Scientist: The target is a glutathione transferase from Rhabditina, possibly just one domain of it: MPSYKLTYFAVRGLAEPARLLFHLAGVPFEDERLTFGDGSWEKLKDKTPMGQMPVLNVDGFEIPQSAAITRYLARKFGFAGKTPEEEAWVDAVVDQFKDFFGEFRKLIIAQRAGKSVEEIEKLTKEVINPAVSSFFKILNGLLEKSKSGYLIGDSITFADLFIAEDMQSLKNFGFLNATEQPKIAAHLEKVYSHPKLKSYIASRPVTEI

The starting minibinder has 67 residues: GSEERERVRRIVAARIRERAKEPNSDRAFGELAQELRREFGAEGVDLDLVDEIYEELLEKFGLMSFL

Where does it sit?

Colleague: The structures and binding effects here are all computed predictions, not measurements. The binder's three helices and tail lie between the target's Phe36 loop and a target helix carrying Ile108, Ile109 and Arg112.

Scientist: What does N24A do, in the loop after the binder's first helix?

Colleague: The design ranks about the same. Asn24 only grazes target Thr207 and alanine only grazes target Glu208, so there is little contact to lose. Binder Asp26 gains packing on target Ile108 and Gln111 without evident benefit. The start remains the parent, the best design so far, on which changes are made.

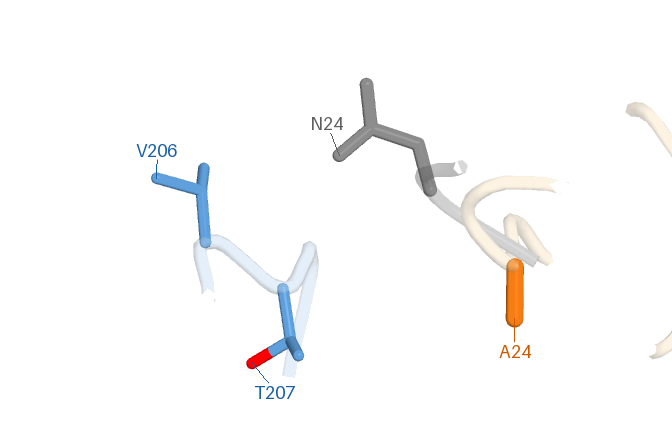
N24A near target Val206 and Thr207, with the old side chain gray, the new one orange and target residues blue. In every panel, a dashed line is a polar contact in that particular model; the text counts only contacts that most of the models share.

Scientist: And K60H in the third helix, with G62I in the tail?

Colleague: That ranks far lower. In the parent, Lys60 rests on target Glu42, while Gly62 skims target Phe9, Phe36 and Trp41. The variant has no reliable placement. Branched isoleucine may not fit where glycine does, but the two changes cannot be separated here.

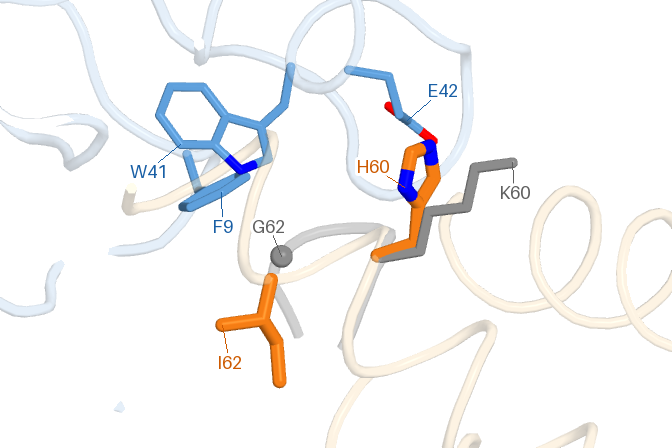
G62I and K60H laid onto the parent's pose, beside target Phe9, Trp41 and Glu42.

Scientist: What about Q34K in the second helix and Y54D in the third?

Colleague: The predicted effect is neutral, so the parent stays. Gln34 and Tyr54 hydrogen-bond to the target backbone at Gly114 and Arg112, respectively. Lysine merely packs on Gly114, and aspartate finds no lasting partner. Other contacts go too, but a new hydrogen bond from binder Arg37 to target Ala113's backbone may help compensate.

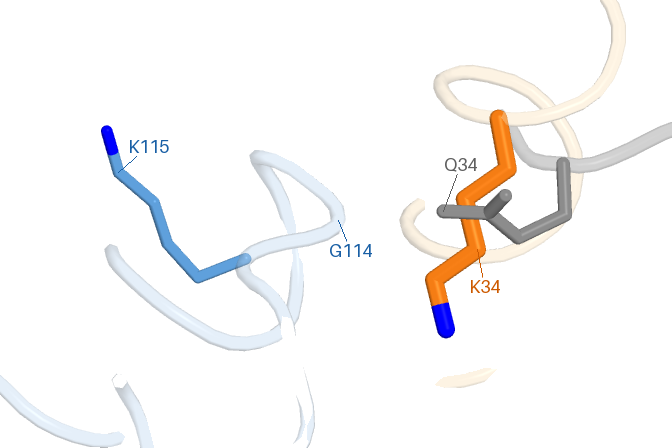
Q34K beside target Gly114 and Lys115.

Scientist: How does F66D fare, in the tail?

Colleague: It ranks higher and becomes the parent. Phe66 lies against target Phe101, Ile108, Ile109, Arg112 and Ile209. Aspartate sits differently, against target Phe9 and Phe36, with a backbone hydrogen bond to target Tyr8 and a salt bridge to Arg112. These polar links apparently outweigh losing the old packing and binder Glu55's salt bridge to target Lys115.

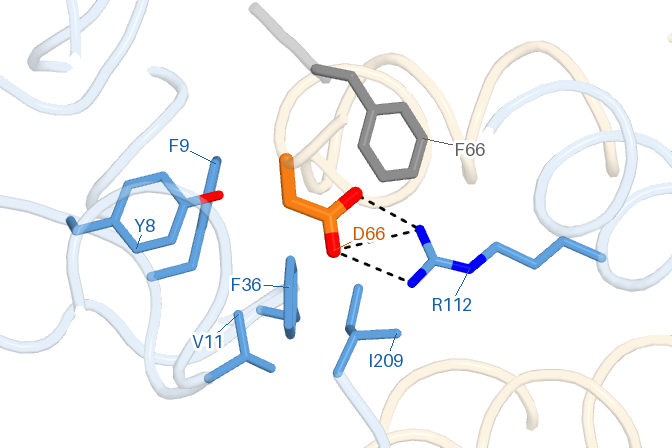
F66D with the old binder laid onto the new pose, among target Tyr8, Phe9, Phe36 and Arg112.

Scientist: What happens with L63F, also in the tail?

Colleague: The predicted effect is negative. Both residues pack against target Phe36 and hydrogen-bond through their backbone to target Arg112, so the contacts don't explain the drop. Leucine stays.

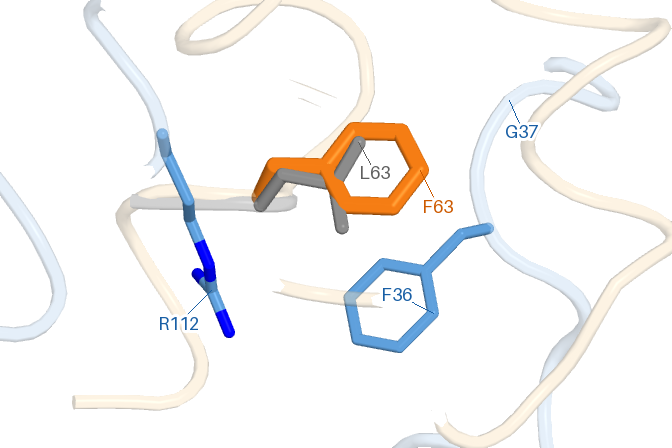
L63F beside target Phe36, Gly37 and Arg112.

Scientist: And G30E, in the second helix?

Colleague: This design ranks far lower. Gly30 makes a backbone-to-backbone hydrogen bond with target Gln111, whereas the glutamate variant cannot be placed with any certainty. Backbones that close probably leave no room for a long, charged side chain.

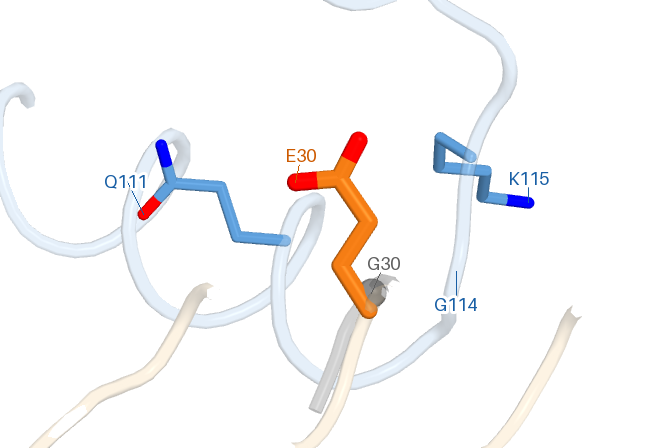
G30E near target Gln111, Gly114 and Lys115.

Scientist: What does D26T do in the same helix?

Colleague: Its predicted effect is positive, and it carries forward. Asp26 has a salt bridge to target Arg112 but sits near the like charge of target Glu208. Threonine hydrogen-bonds to both, adds a backbone hydrogen bond to Glu208, and packs against target Gln111, Arg112 and Phe173. A neutral hydroxyl plausibly suits a spot between opposite charges, since neither repels it.

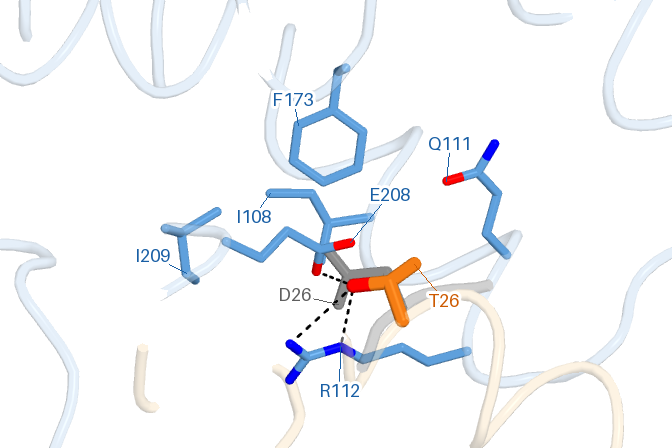
D26T among target Gln111, Arg112, Phe173 and Glu208.

Scientist: Suppose T26L comes together with L63F?

Colleague: The pair ranks far lower. Leu26 still packs and keeps the backbone bond to target Glu208, but lacks the hydroxyl that bonds to Glu208 and target Arg112. Phe63 keeps leucine's contacts. The lost hydrogen bonds may add to the penalty seen with L63F alone, though T26L is not isolated.

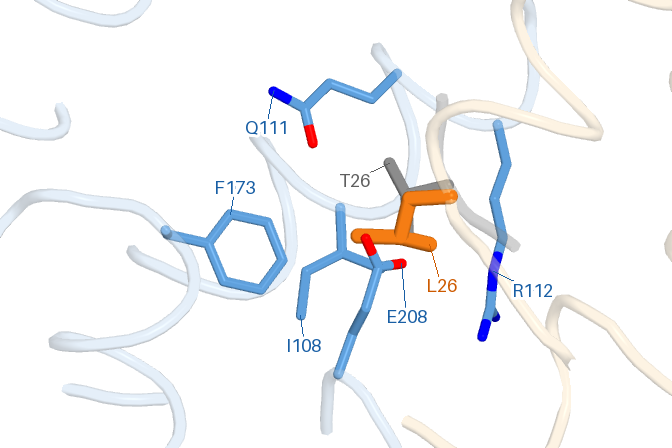
T26L among target Ile108, Arg112, Phe173 and Glu208.

Scientist: How about F29Y in the second helix with E55I in the third?

Colleague: That ranks higher, giving a new parent. Tyr29 lies against target Arg112 just as phenylalanine does. Glu55 only brushes target Ala113 and Lys115, while isoleucine settles onto Ala113. This nonpolar contact may help, even as binder Tyr54 loses its hydrogen bond to Arg112's backbone, but the credit belongs to the pair.

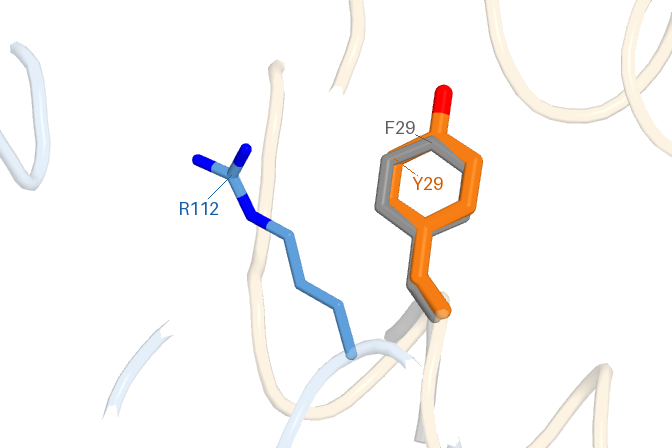
F29Y beside target Arg112.

Scientist: And N24L in the first loop, with Y29L?

Colleague: The predicted effect is positive, and both join the parent. Asn24 hardly reaches target Val11, Phe36 and Arg112, whereas leucine packs against them. Leu29 keeps the Arg112 contact, binder Met64 gains one, and binder Asp66 reaches target Ile209. Covering nonpolar surface with Leu24 is a reasonable explanation, although either change could contribute.

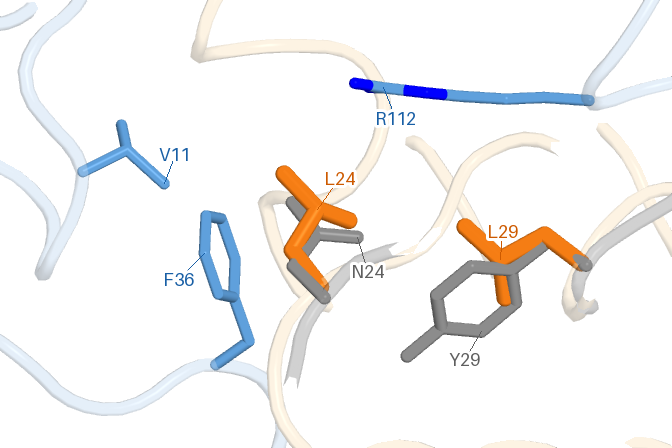
N24L and Y29L beside target Val11, Phe36 and Arg112.

Scientist: What comes of Q34L in the second helix plus G62V in the tail?

Colleague: The design ranks far lower. Leu34 cannot make glutamine's hydrogen bond to target Gly114's backbone, and Val62 presses on target Phe36, which glycine only skims. The binder shifts, its Leu24 leaving target Val11 and Arg112 and its Lys60 losing a salt bridge to target Glu42. Both changes may share the blame.

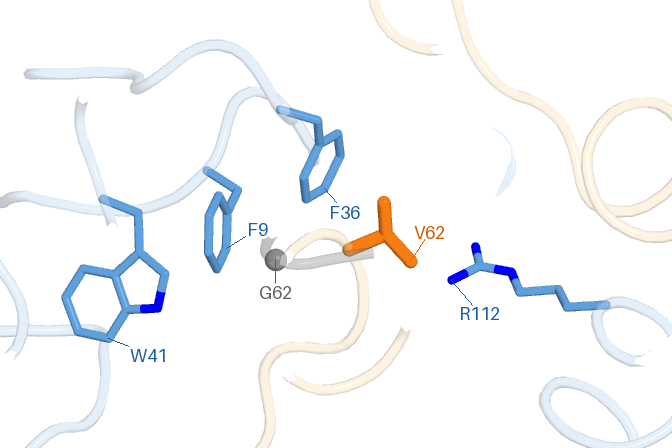
G62V among target Phe9, Phe36, Trp41 and Arg112.

Scientist: What about L67Q, at the tip of the tail?

Colleague: It ranks lower. In this parent, Leu67 covers target Phe101, Arg105, Ile108, Ile109 and Arg112, much of the patch that Phe66 occupies in the start. Glutamine moves to target Leu14 and Gln52, with a backbone hydrogen bond to target Met53. A polar amide probably suits the largely greasy patch less well.

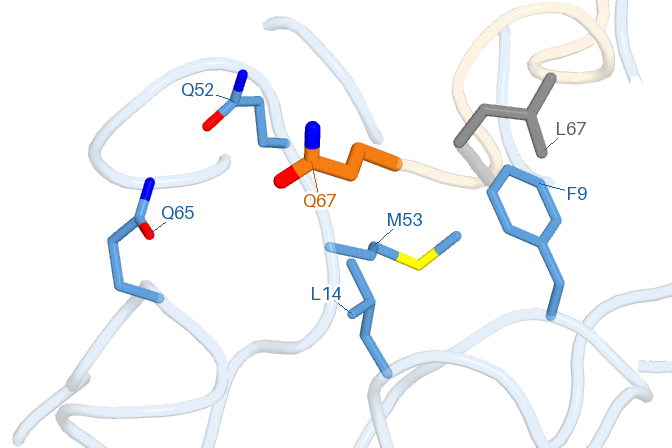
L67Q with the old binder laid onto the new pose, near target Leu14, Gln52 and Met53.

Scientist: And G62L by itself?

Colleague: The predicted effect is strongly negative. Leucine turns glycine's glancing contact with target Phe36 into packing, but the binder moves, separating its Leu24 from target Arg112 and its Lys60 from target Glu42. This single change suggests that position 62 needs glycine's small size or its backbone freedom.

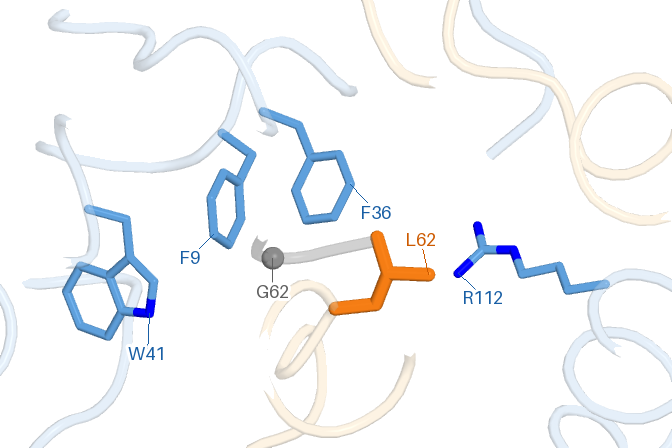
G62L among target Phe9, Phe36, Trp41 and Arg112.

Scientist: How do T26W and G62V do together?

Colleague: They rank far lower, and no dependable arrangement emerges. Tryptophan is probably too large to reproduce Thr26's hydrogen bonds to target Arg112 and Glu208, while valine adds bulk near target Phe36. Every replacement of Gly62 so far accompanies a steep fall, so tryptophan's share is unclear.

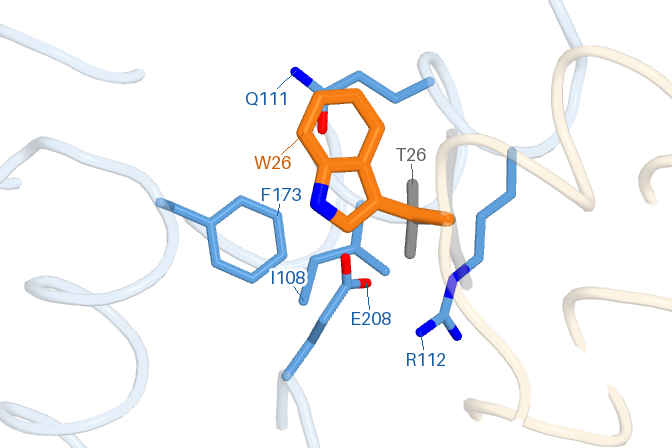
T26W near target Gln111, Arg112, Phe173 and Glu208.

Scientist: What about A20L in the first helix, with L63F?

Colleague: That design ranks lower. Both positions still touch target Phe36, and residue 63 keeps its backbone bond to target Arg112. However, binder Leu24 loses target Val11 and Arg112, and binder Met64 also loses Arg112. The added bulk may displace these neighbors, but L63F is unfavorable alone, so A20L cannot be judged.

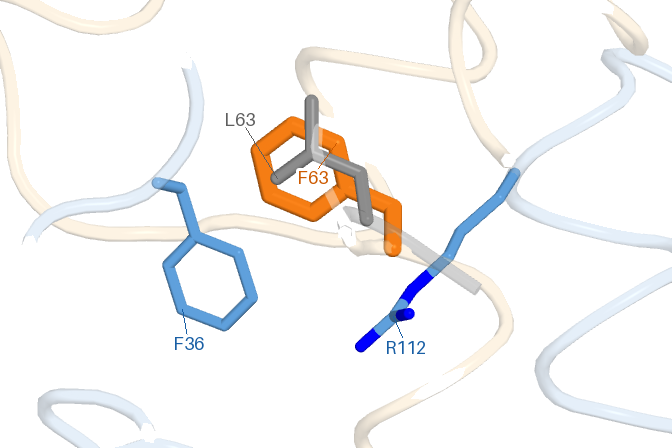
L63F beside target Phe36 and Arg112.

Scientist: Which design ranks highest overall?

Colleague: The one carrying N24L, D26T, F29L, E55I and F66D relative to the start. It ranks far higher than the start, with a confidently predicted interface: GSEERERVRRIVAARIRERAKEPLSTRALGELAQELRREFGAEGVDLDLVDEIYIELLEKFGLMSDL

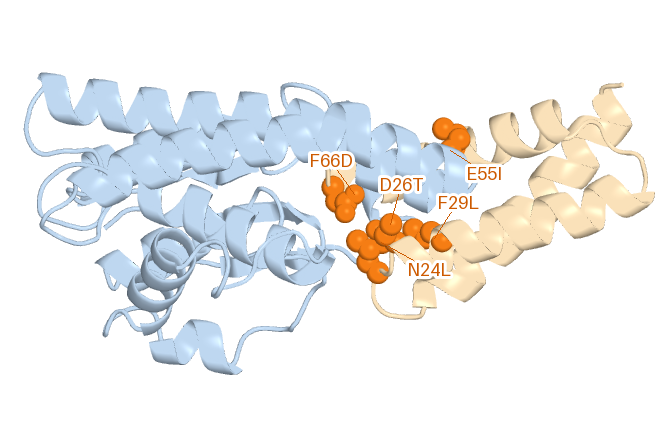
The whole final complex, with the target pale blue, the binder pale orange and side chains that differ from the start as orange spheres.

Scientist: So what does this target want from a binder?

Colleague: The predictions favor surrounding target Arg112 with both polar and nonpolar partners. On the binder, that means aspartate at 66 for a salt bridge and a small, neutral hydrogen-bonding residue, threonine, at 26, where target Glu208 is also close. Single changes support both choices. Binder Leu24, Leu29, Leu58 and Met64 supply packing around that arginine.

They also favor aliphatic side chains on the nonpolar surfaces: binder Leu63 on target Phe36, Leu67 on the target's Phe101 patch, Leu24 on target Val11 and Phe36, and Ile55 on target Ala113. The gains at 24, 29 and 55 come only from paired changes.

They argue against an acid at binder position 26, phenylalanine at 63 and glutamine at 67. They particularly favor keeping glycine at 30 and 62, where the binder appears to pass too close to the target for a bulky side chain.